# Redesigning a minibinder for a Pseudomonas cupin

The target was a mannose-6-phosphate isomerase-like protein (cupin superfamily) from Pseudomonas.

Target sequence: MSREHNMSCVEVGEPQQWMNYQFAHPLLPRPAKGKHFLKDELGLSGMEISINALPAGIAVPFWHSHRLNEEVYVFVSGEGEFCVDERIVPVGPGSVVRVAPEGRRCWRNTGKEPLNYLVIQARAGSMDGATIEDGVPTPGNPWM

Starting minibinder: MKPLTKKEYREVIKPLVEDLKERIKKASPDGKVTQEMLDDFGDPAFHAFDSPDAAKIFFEVLGE

Backbone model:
């Protein structure tokens, strides 16, 4: 039982399927779509990761910032614009945007297809003082 | 820094919902804001929240 906790694995599907993720709530006439959180599903304790699909032409309607966590947005497909404070940059496949906790961010889909991306959040500073000691190599591999 | 309670987080959310109502009112031909109009922002707003619990509180306030 305890050794099974060292790995968890899920299949999130191709980006084209991410719009199908749903979040049900009694006060919505239909489930919210296009976002799926992985922390609980995988049992993560060091970060949250979400799978995202923002519909064509849609902007997130609110700015937000974080009190503690740094975020990274990894764009996989589609076209958009990403704003942090007063700076706007275009985003698309292969764009990676890091946002400090206090950075006020907002983004939109400027294309005609879903904007697909991952959001990774972790406590800012968790990599401070990282040393080579953290990675521990050992001899062998399971295929030989 | 202490985590916010659910009650405290609701106070963060209320101004967001009021802002949304005002923007819908300005865009509405007759100045009305219906629950159906607010519900259309459920999907876009969901993307602004960093946890299921935060999103849930937003949806609760949106439906009030």
């Amino acid at each position: 039982m305890s050794r099974e906790h060292n790995m968890s694995c899920v299949e999130v599907g191709e980006p084209q399927q991410w719009m199908n993720y749903q979040f049900a709530h009694p006060l919505l006439p239909r489930p919210a779509k296009g976002k799926h959180f992985l922390k609980d599903e995988l049992g993560l304790s060091g970060m949250e990761i979400s799978i995202n699909a923002l519909p064509a032409g849609i902007a997130v309607p609110f700015w937000h910032s974080h009190r503690l966590n740094e975020e990274v947005y990894v764009f996989v497909s589609g076209e958009g614009e990403f704003c942090v404070d007063e700076r706007i940059v275009p985003v698309g496949p292969g764009s990676v945007v890091r946002v400090a906790p206090e950075g006020r961010r907002c983004w939109r889909n400027t294309g005609k297809e879903p904007l697909n991306y991952l959001v990774i959040q972790a406590r800012a500073g968790s990599m401070d003082g990282a040393t080579i000691e953290d990675g521990v190599p050992t001899p062998g591999n399971p295929w030989m | 820094m202490k985590p916010l309670t659910k009650k405290e987080y609701r106070e963060v959310i209320k101004p967001l919902v009021e802002d949304l109502k005002e923007r819908i009112k300005k865009a509405s031909p007759d100045g009305k804001v219906t629950q159906e109009m607010l519900d259309d922002f459920g999907d876009p707003a969901f993307h602004a929240f960093d946890s299921p619990d935060a999103a849930k509180i937003f949806f609760e306030v949106l439906g009030e």

Every structure and binding effect here is a model's best guess, computed rather than measured.

1. With F59T in the binder, predicted affinity fell below that of the starting design, which remained the reference, the best design so far. Phe59, in the binder's third helix, had rested against the target's Phe23, His25 and Leu28. With threonine there, the model could not place the binder reliably. A small polar side chain was probably a poor cover for this largely hydrophobic patch.

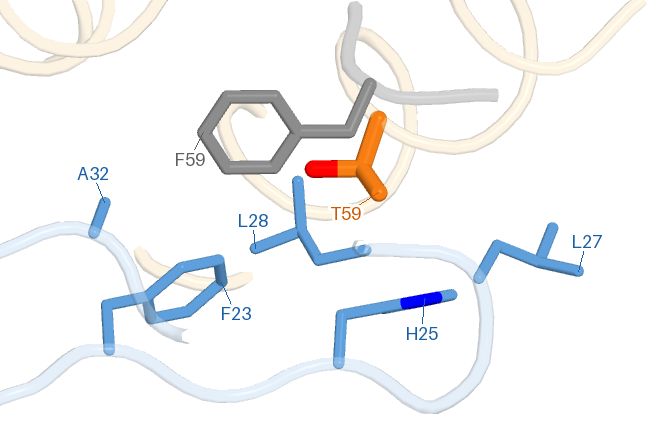
F59T near target Phe23, His25 and Leu28, with the old side chain gray, the new one orange and target residues blue. The close-ups each come from a single predicted structure, whose polar contacts are dashed; the description keeps to bonds found in a majority of the models.

2. Between the reference and the L4Q/L16V/D43R/D50Q variant, neither was clearly the better predicted binder, so the reference stayed. Gln4 let go of target Arg67, while Val16 still reached target Phe62. Arg43 traded a hydrogen bond to the target's Lys33 backbone for one to its Arg30 backbone, bringing positive charges together. Gln50 still touched target His66 but no longer hydrogen-bonded to it. Gains and losses may have cancelled.

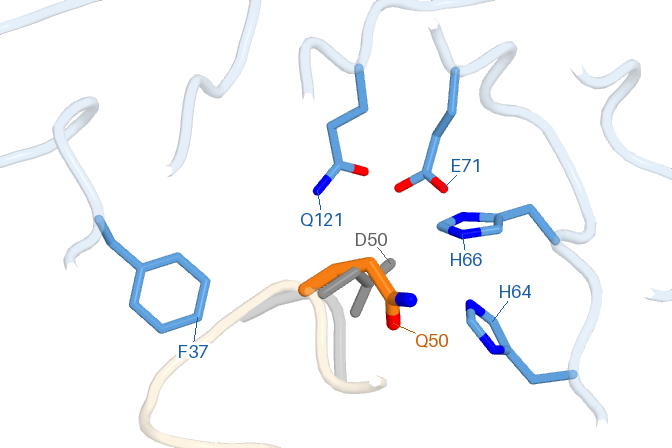
D50Q beside target His64, His66, Glu71 and Gln121.

3. Per the model, binding after D39N/P44T/F59I stayed about level, and the variant was set aside. Each new side chain kept its predecessor's target partners: Pro29 for Asn39, Ile58 and Pro61 for Thr44, and Phe23, His25 and Leu28 for Ile59. The contrast with threonine at 59 suggested that hydrophobic bulk mattered more there than an aromatic ring.

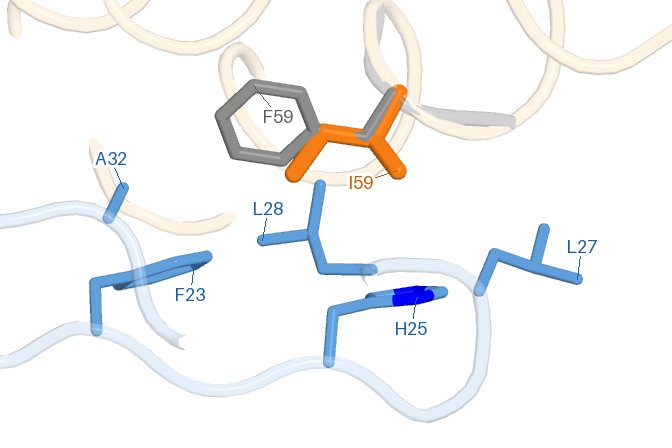
F59I beside target Phe23, His25 and Leu28.

4. F41A was worth a look because it left predicted binding about unchanged. Phe41, in the binder's second helix, had leaned on target Pro61, which alanine only grazed. The ring appeared dispensable, though the reference kept it.

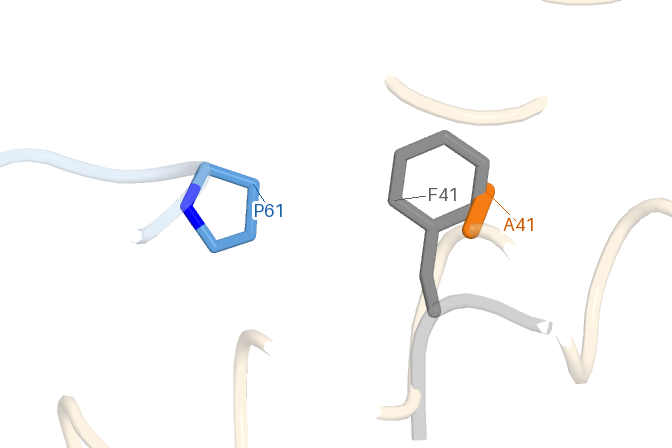
F41A next to target Pro61.

5. When K2M/D43Y/H47D/F59E went into the binder, predicted affinity fell sharply, and the variant was dropped. No dependable bound structure emerged. Binder His47 had touched the target's Leu54 and hydrogen-bonded to its Tyr117 and Ala53 backbone. Burying carboxylates there and at the hydrophobic site of binder Phe59 was plausibly costly, though no replacement was tested alone.

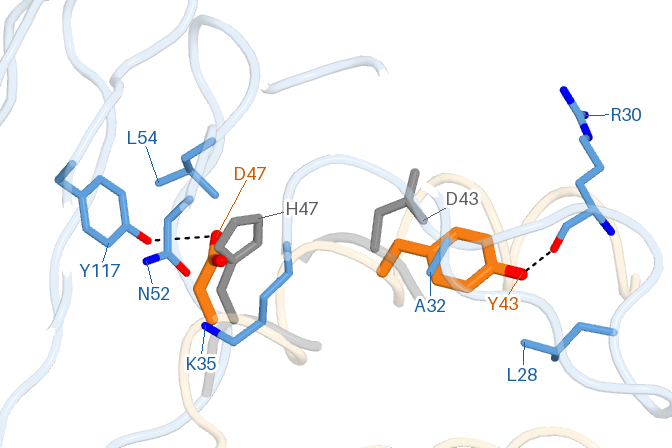
H47D and D43Y with target Arg30, Ala32, Leu54 and Tyr117.

6. Of the reference and the L20A/R23N/F41A/S51K variant, the better predicted binder was by far the reference. In the first helix, Leu20 had touched target Phe62, and Arg23 had hydrogen-bonded to the target's Pro61 backbone. The variant's placement was uncertain. Since F41A alone was tolerated, the damage presumably came from the other replacements or from trimming several neighbors at once.

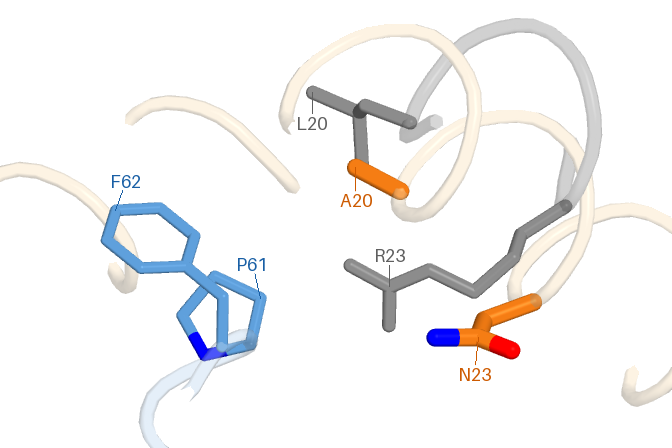
R23N and L20A near target Pro61 and Phe62.

7. According to the model, D39T moved binding upward, making this variant the reference. Asp39, in the second helix, had touched the target's Pro29, and threonine reached its Arg30 as well. Further along, binder His47 gained hydrogen bonds to target Lys35 and Asn52, and Ala48 met target His64, although Lys56 eased off target His25. The helix may have settled more snugly.

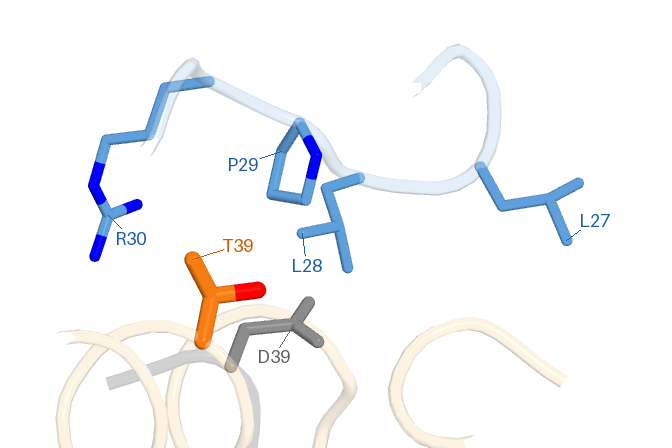
D39T beside target Pro29 and Arg30.

8. A45R/A48V/F58Y/L62M deserved a look because it severely impaired predicted binding. It yielded no trustworthy complex and was discarded. In the reference, Ala45 lay against target Pro61 and Phe62, Ala48 against target His64, and Phe58 against target Phe62. Enlarging the alanines could have crowded the second helix off the surface.

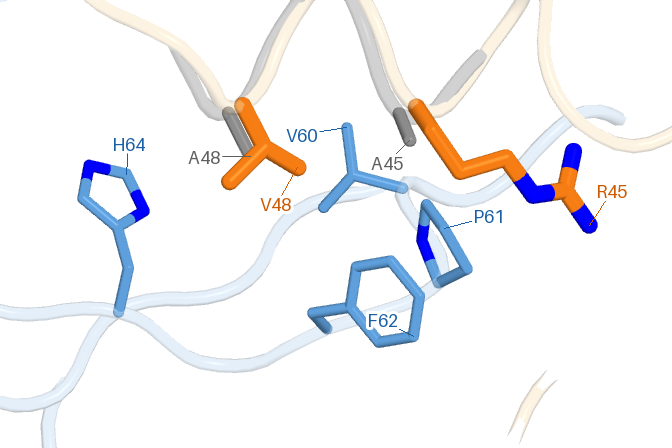
A48V and A45R with target Pro61, Phe62 and His64.

9. Putting D43E/H47F/E60T into the binder raised predicted affinity, and all three were carried forward. Phe47 gave up histidine's side-chain hydrogen bonds but nestled among the target's Gly34, Lys35, Asn52, Ala53, Leu54 and Pro55. Glu43 stayed on target Ala32, while Thr60, in the third helix, turned a contact with target His25 into a hydrogen bond. Fuller packing at 47 was a plausible cause, but the credit belonged to the set.

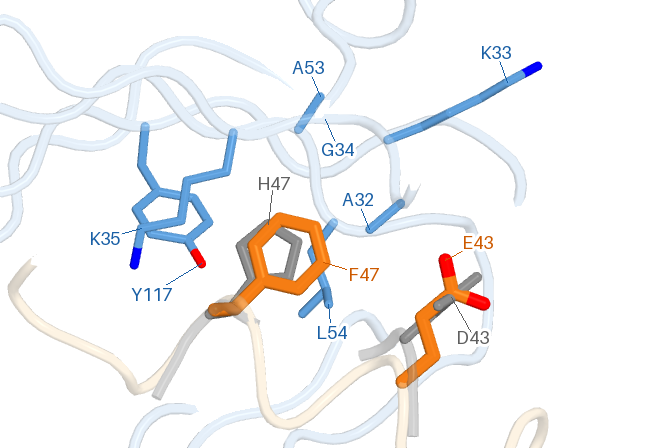
H47F and D43E with target Ala32, Gly34, Lys35 and Leu54.

10. Comparing L4Q/D19F/F46E/A48H with the reference, the model strongly preferred the reference and found no convincing fit for the variant. Binder Phe46 had sat among the target's Phe23, Ala32, Lys35 and Phe37. Glutamate would bring charge into that mostly greasy site, and histidine at 48 may have been too bulky beside target His64.

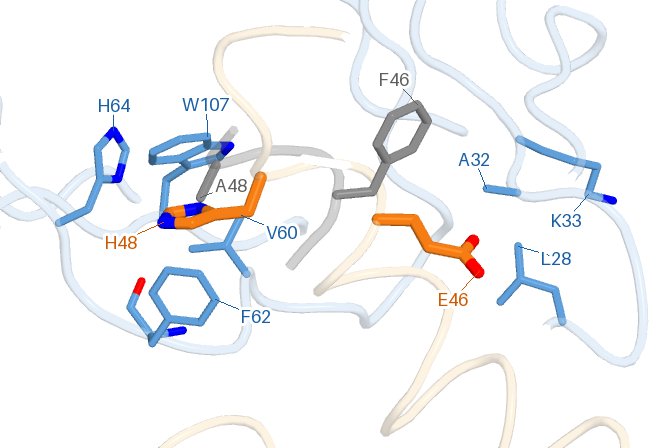
F46E and A48H near target Ala32, His64 and Trp107.

11. Modelled binding after E43D/F46Y/F47Y/A48G moved steeply downward, leaving the reference in place. Tyr46 lost the contacts with target Lys35 and Phe37. Tyr47 hydrogen-bonded to the target backbone at Lys33 and Ala53 but stopped packing against its Lys35 and Asn52. Asp43 left target Ala32, and Gly48 kept only its backbone hydrogen bond to target His64. The added hydroxyls may have unseated the rings.

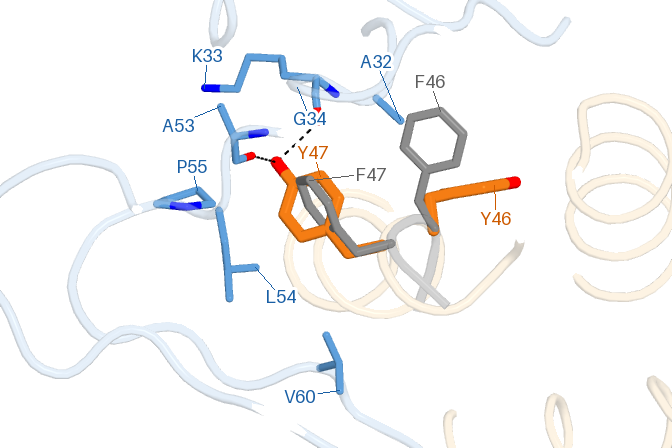
F47Y and F46Y with target Ala32, Lys33, Ala53 and Leu54.

12. E43V/D50S/F58E was notable because it greatly weakened predicted binding, and it was not kept. Asp50, in the loop after the second helix, had contacted target His66 and Gln121, while Phe58 had lain against target Phe62. Swapping that ring for a charge was a likely liability, but without a reliable bound structure the cause stayed open.

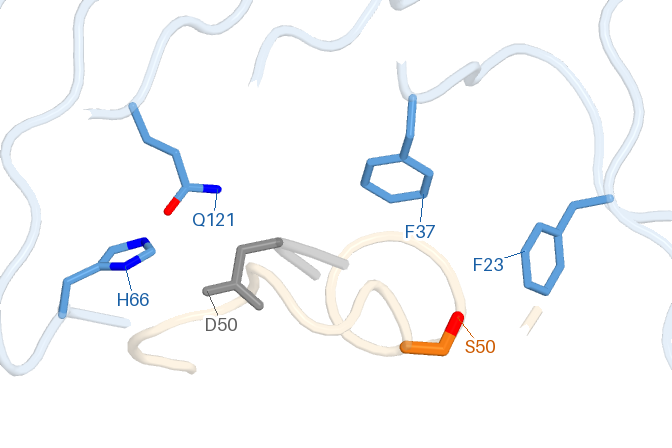
D50S, laid onto the earlier design's pose, near target His66 and Gln121.

13. With M1P/K2R/A48G/F49M in the binder, predicted affinity rose, and the variant became the reference. At the N-terminus, Pro1 and Pro3 now lay against target Leu68, while Arg2 kept the backbone hydrogen bond to target Arg67 despite their like charges. Met49 preserved a backbone hydrogen bond to target Lys35, and Gly48 lost its hold on target His64. The new nonpolar contacts at the terminus may have outweighed that loss.

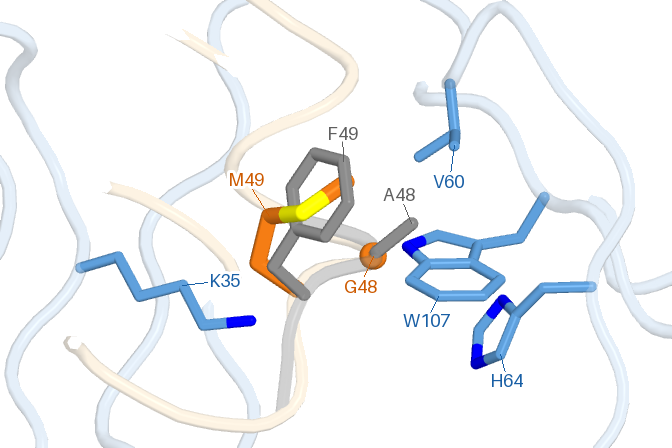
A48G and F49M near target Lys35, His64 and Trp107.

14. Between the reference and G48R/K56Q/F59K, the reference was much the better predicted binder. The variant could not be positioned with confidence. Arginine probably lacked room where Gly48 had skimmed the target's Lys35, His64 and Trp107. Lys59 also put a charge at the hydrophobic patch around target Phe23, echoing the earlier polar replacements there.

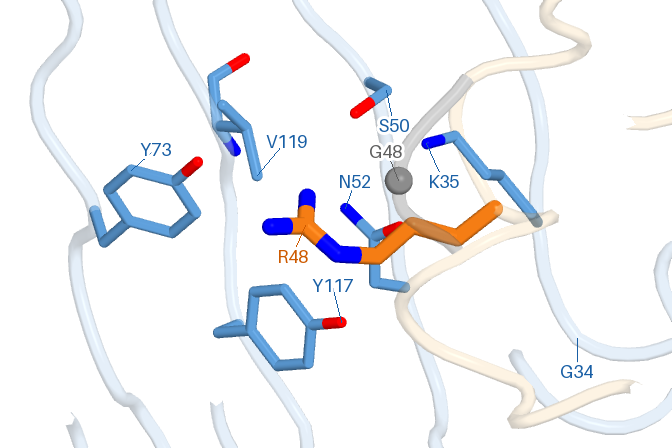
G48R, laid onto the earlier design's pose, near target Lys35, Asn52 and Tyr117.

15. Per the model, Y9F moved binding neither clearly up nor down, and the reference kept tyrosine. Neither side chain at this first-helix position made a lasting contact with the target, which probably explained the indifference.

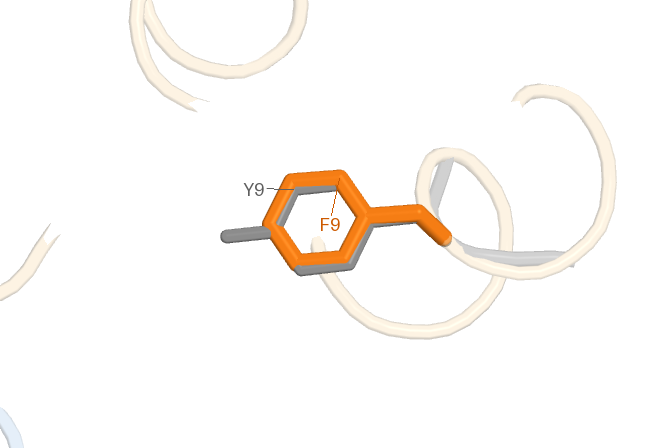
Y9F, with no target residue close enough to draw.

16. I24V/F47H/M49F/G63N merited attention because it sharply reduced predicted binding, and it was dropped. His47 packed less broadly than phenylalanine and did not recover its earlier hydrogen bond to target Tyr117. Binder Phe46 also lost its backbone hydrogen bond to target Lys35, although Phe49 kept its own. Val24 stayed off the interface, and Asn63 touched target Leu27. This supported phenylalanine at 47 without isolating it.

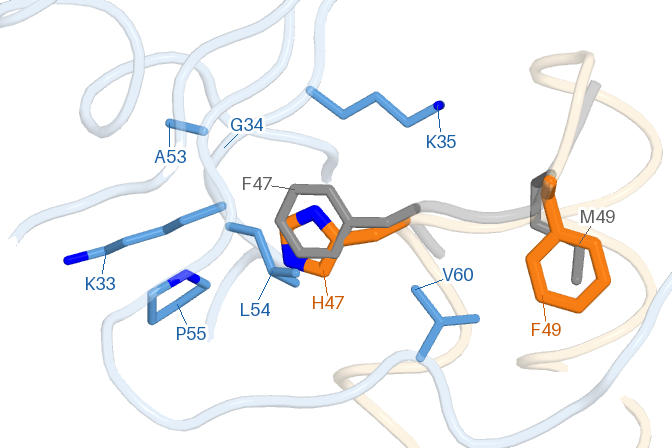
F47H and M49F with target Gly34, Lys35, Leu54 and Pro55.

17. When R2Y/L16F/D50K went into the binder, predicted affinity fell a long way, and the reference stood. Lys50 replaced an aspartate near target Glu71, forming a salt bridge with that glutamate and a hydrogen bond to target Tyr73. Tyr2 met target Leu68 and Arg123, and Phe16 stayed on target Phe62. However, hydrogen bonds to the target's His66, Arg67 and Lys35 were lost, along with the proline contacts on its Leu68. These mixed changes did not readily explain so large a drop.

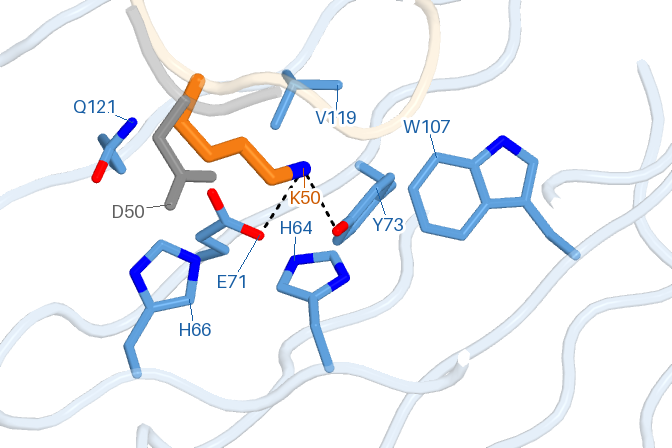
D50K among target His64, His66, Glu71 and Tyr73.

The best design overall was variant 13, carrying M1P/K2R/D39T/D43E/H47F/A48G/F49M/E60T. It was predicted to bind far better than the start, with a confidently modelled interface.

Final sequence: PRPLTKKEYREVIKPLVEDLKERIKKASPDGKVTQEMLTDFGEPAFFGMDSPDAAKIFFTVLGE

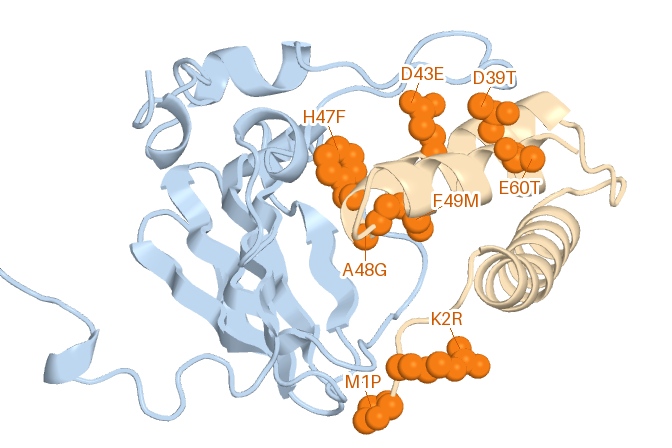
The final complex, with the target pale blue, the binder pale orange and side chains that differ from the start as orange spheres.

For this target, the predictions favored a hydrophobic center: phenylalanine at binder position 46 against target Phe23 and Phe37, another at 47 between target Lys35 and Leu54, and a large nonpolar residue at 59 against target Phe23, His25 and Leu28. Binder Leu16 and Phe58 covered target Phe62, and the better designs kept 45 and 48 small.

Around that center, the model favored threonine at binder position 39, the only gain traced to a single replacement. The best design also had Thr60 hydrogen-bonded to target His25, Arg23 to the target's Pro61 backbone and Asp50 to target His66, with N-terminal prolines on target Leu68. Backbone hydrogen bonds from 46, 47 and 49 held target Lys35.

The predictions argued against polar or charged side chains at binder positions 46, 47, 58 and 59, and against bulk at 45 and 48, although most of that evidence came from combined replacements. A new hydrogen bond or salt bridge was no guarantee of better predicted binding when existing contacts were lost along the way.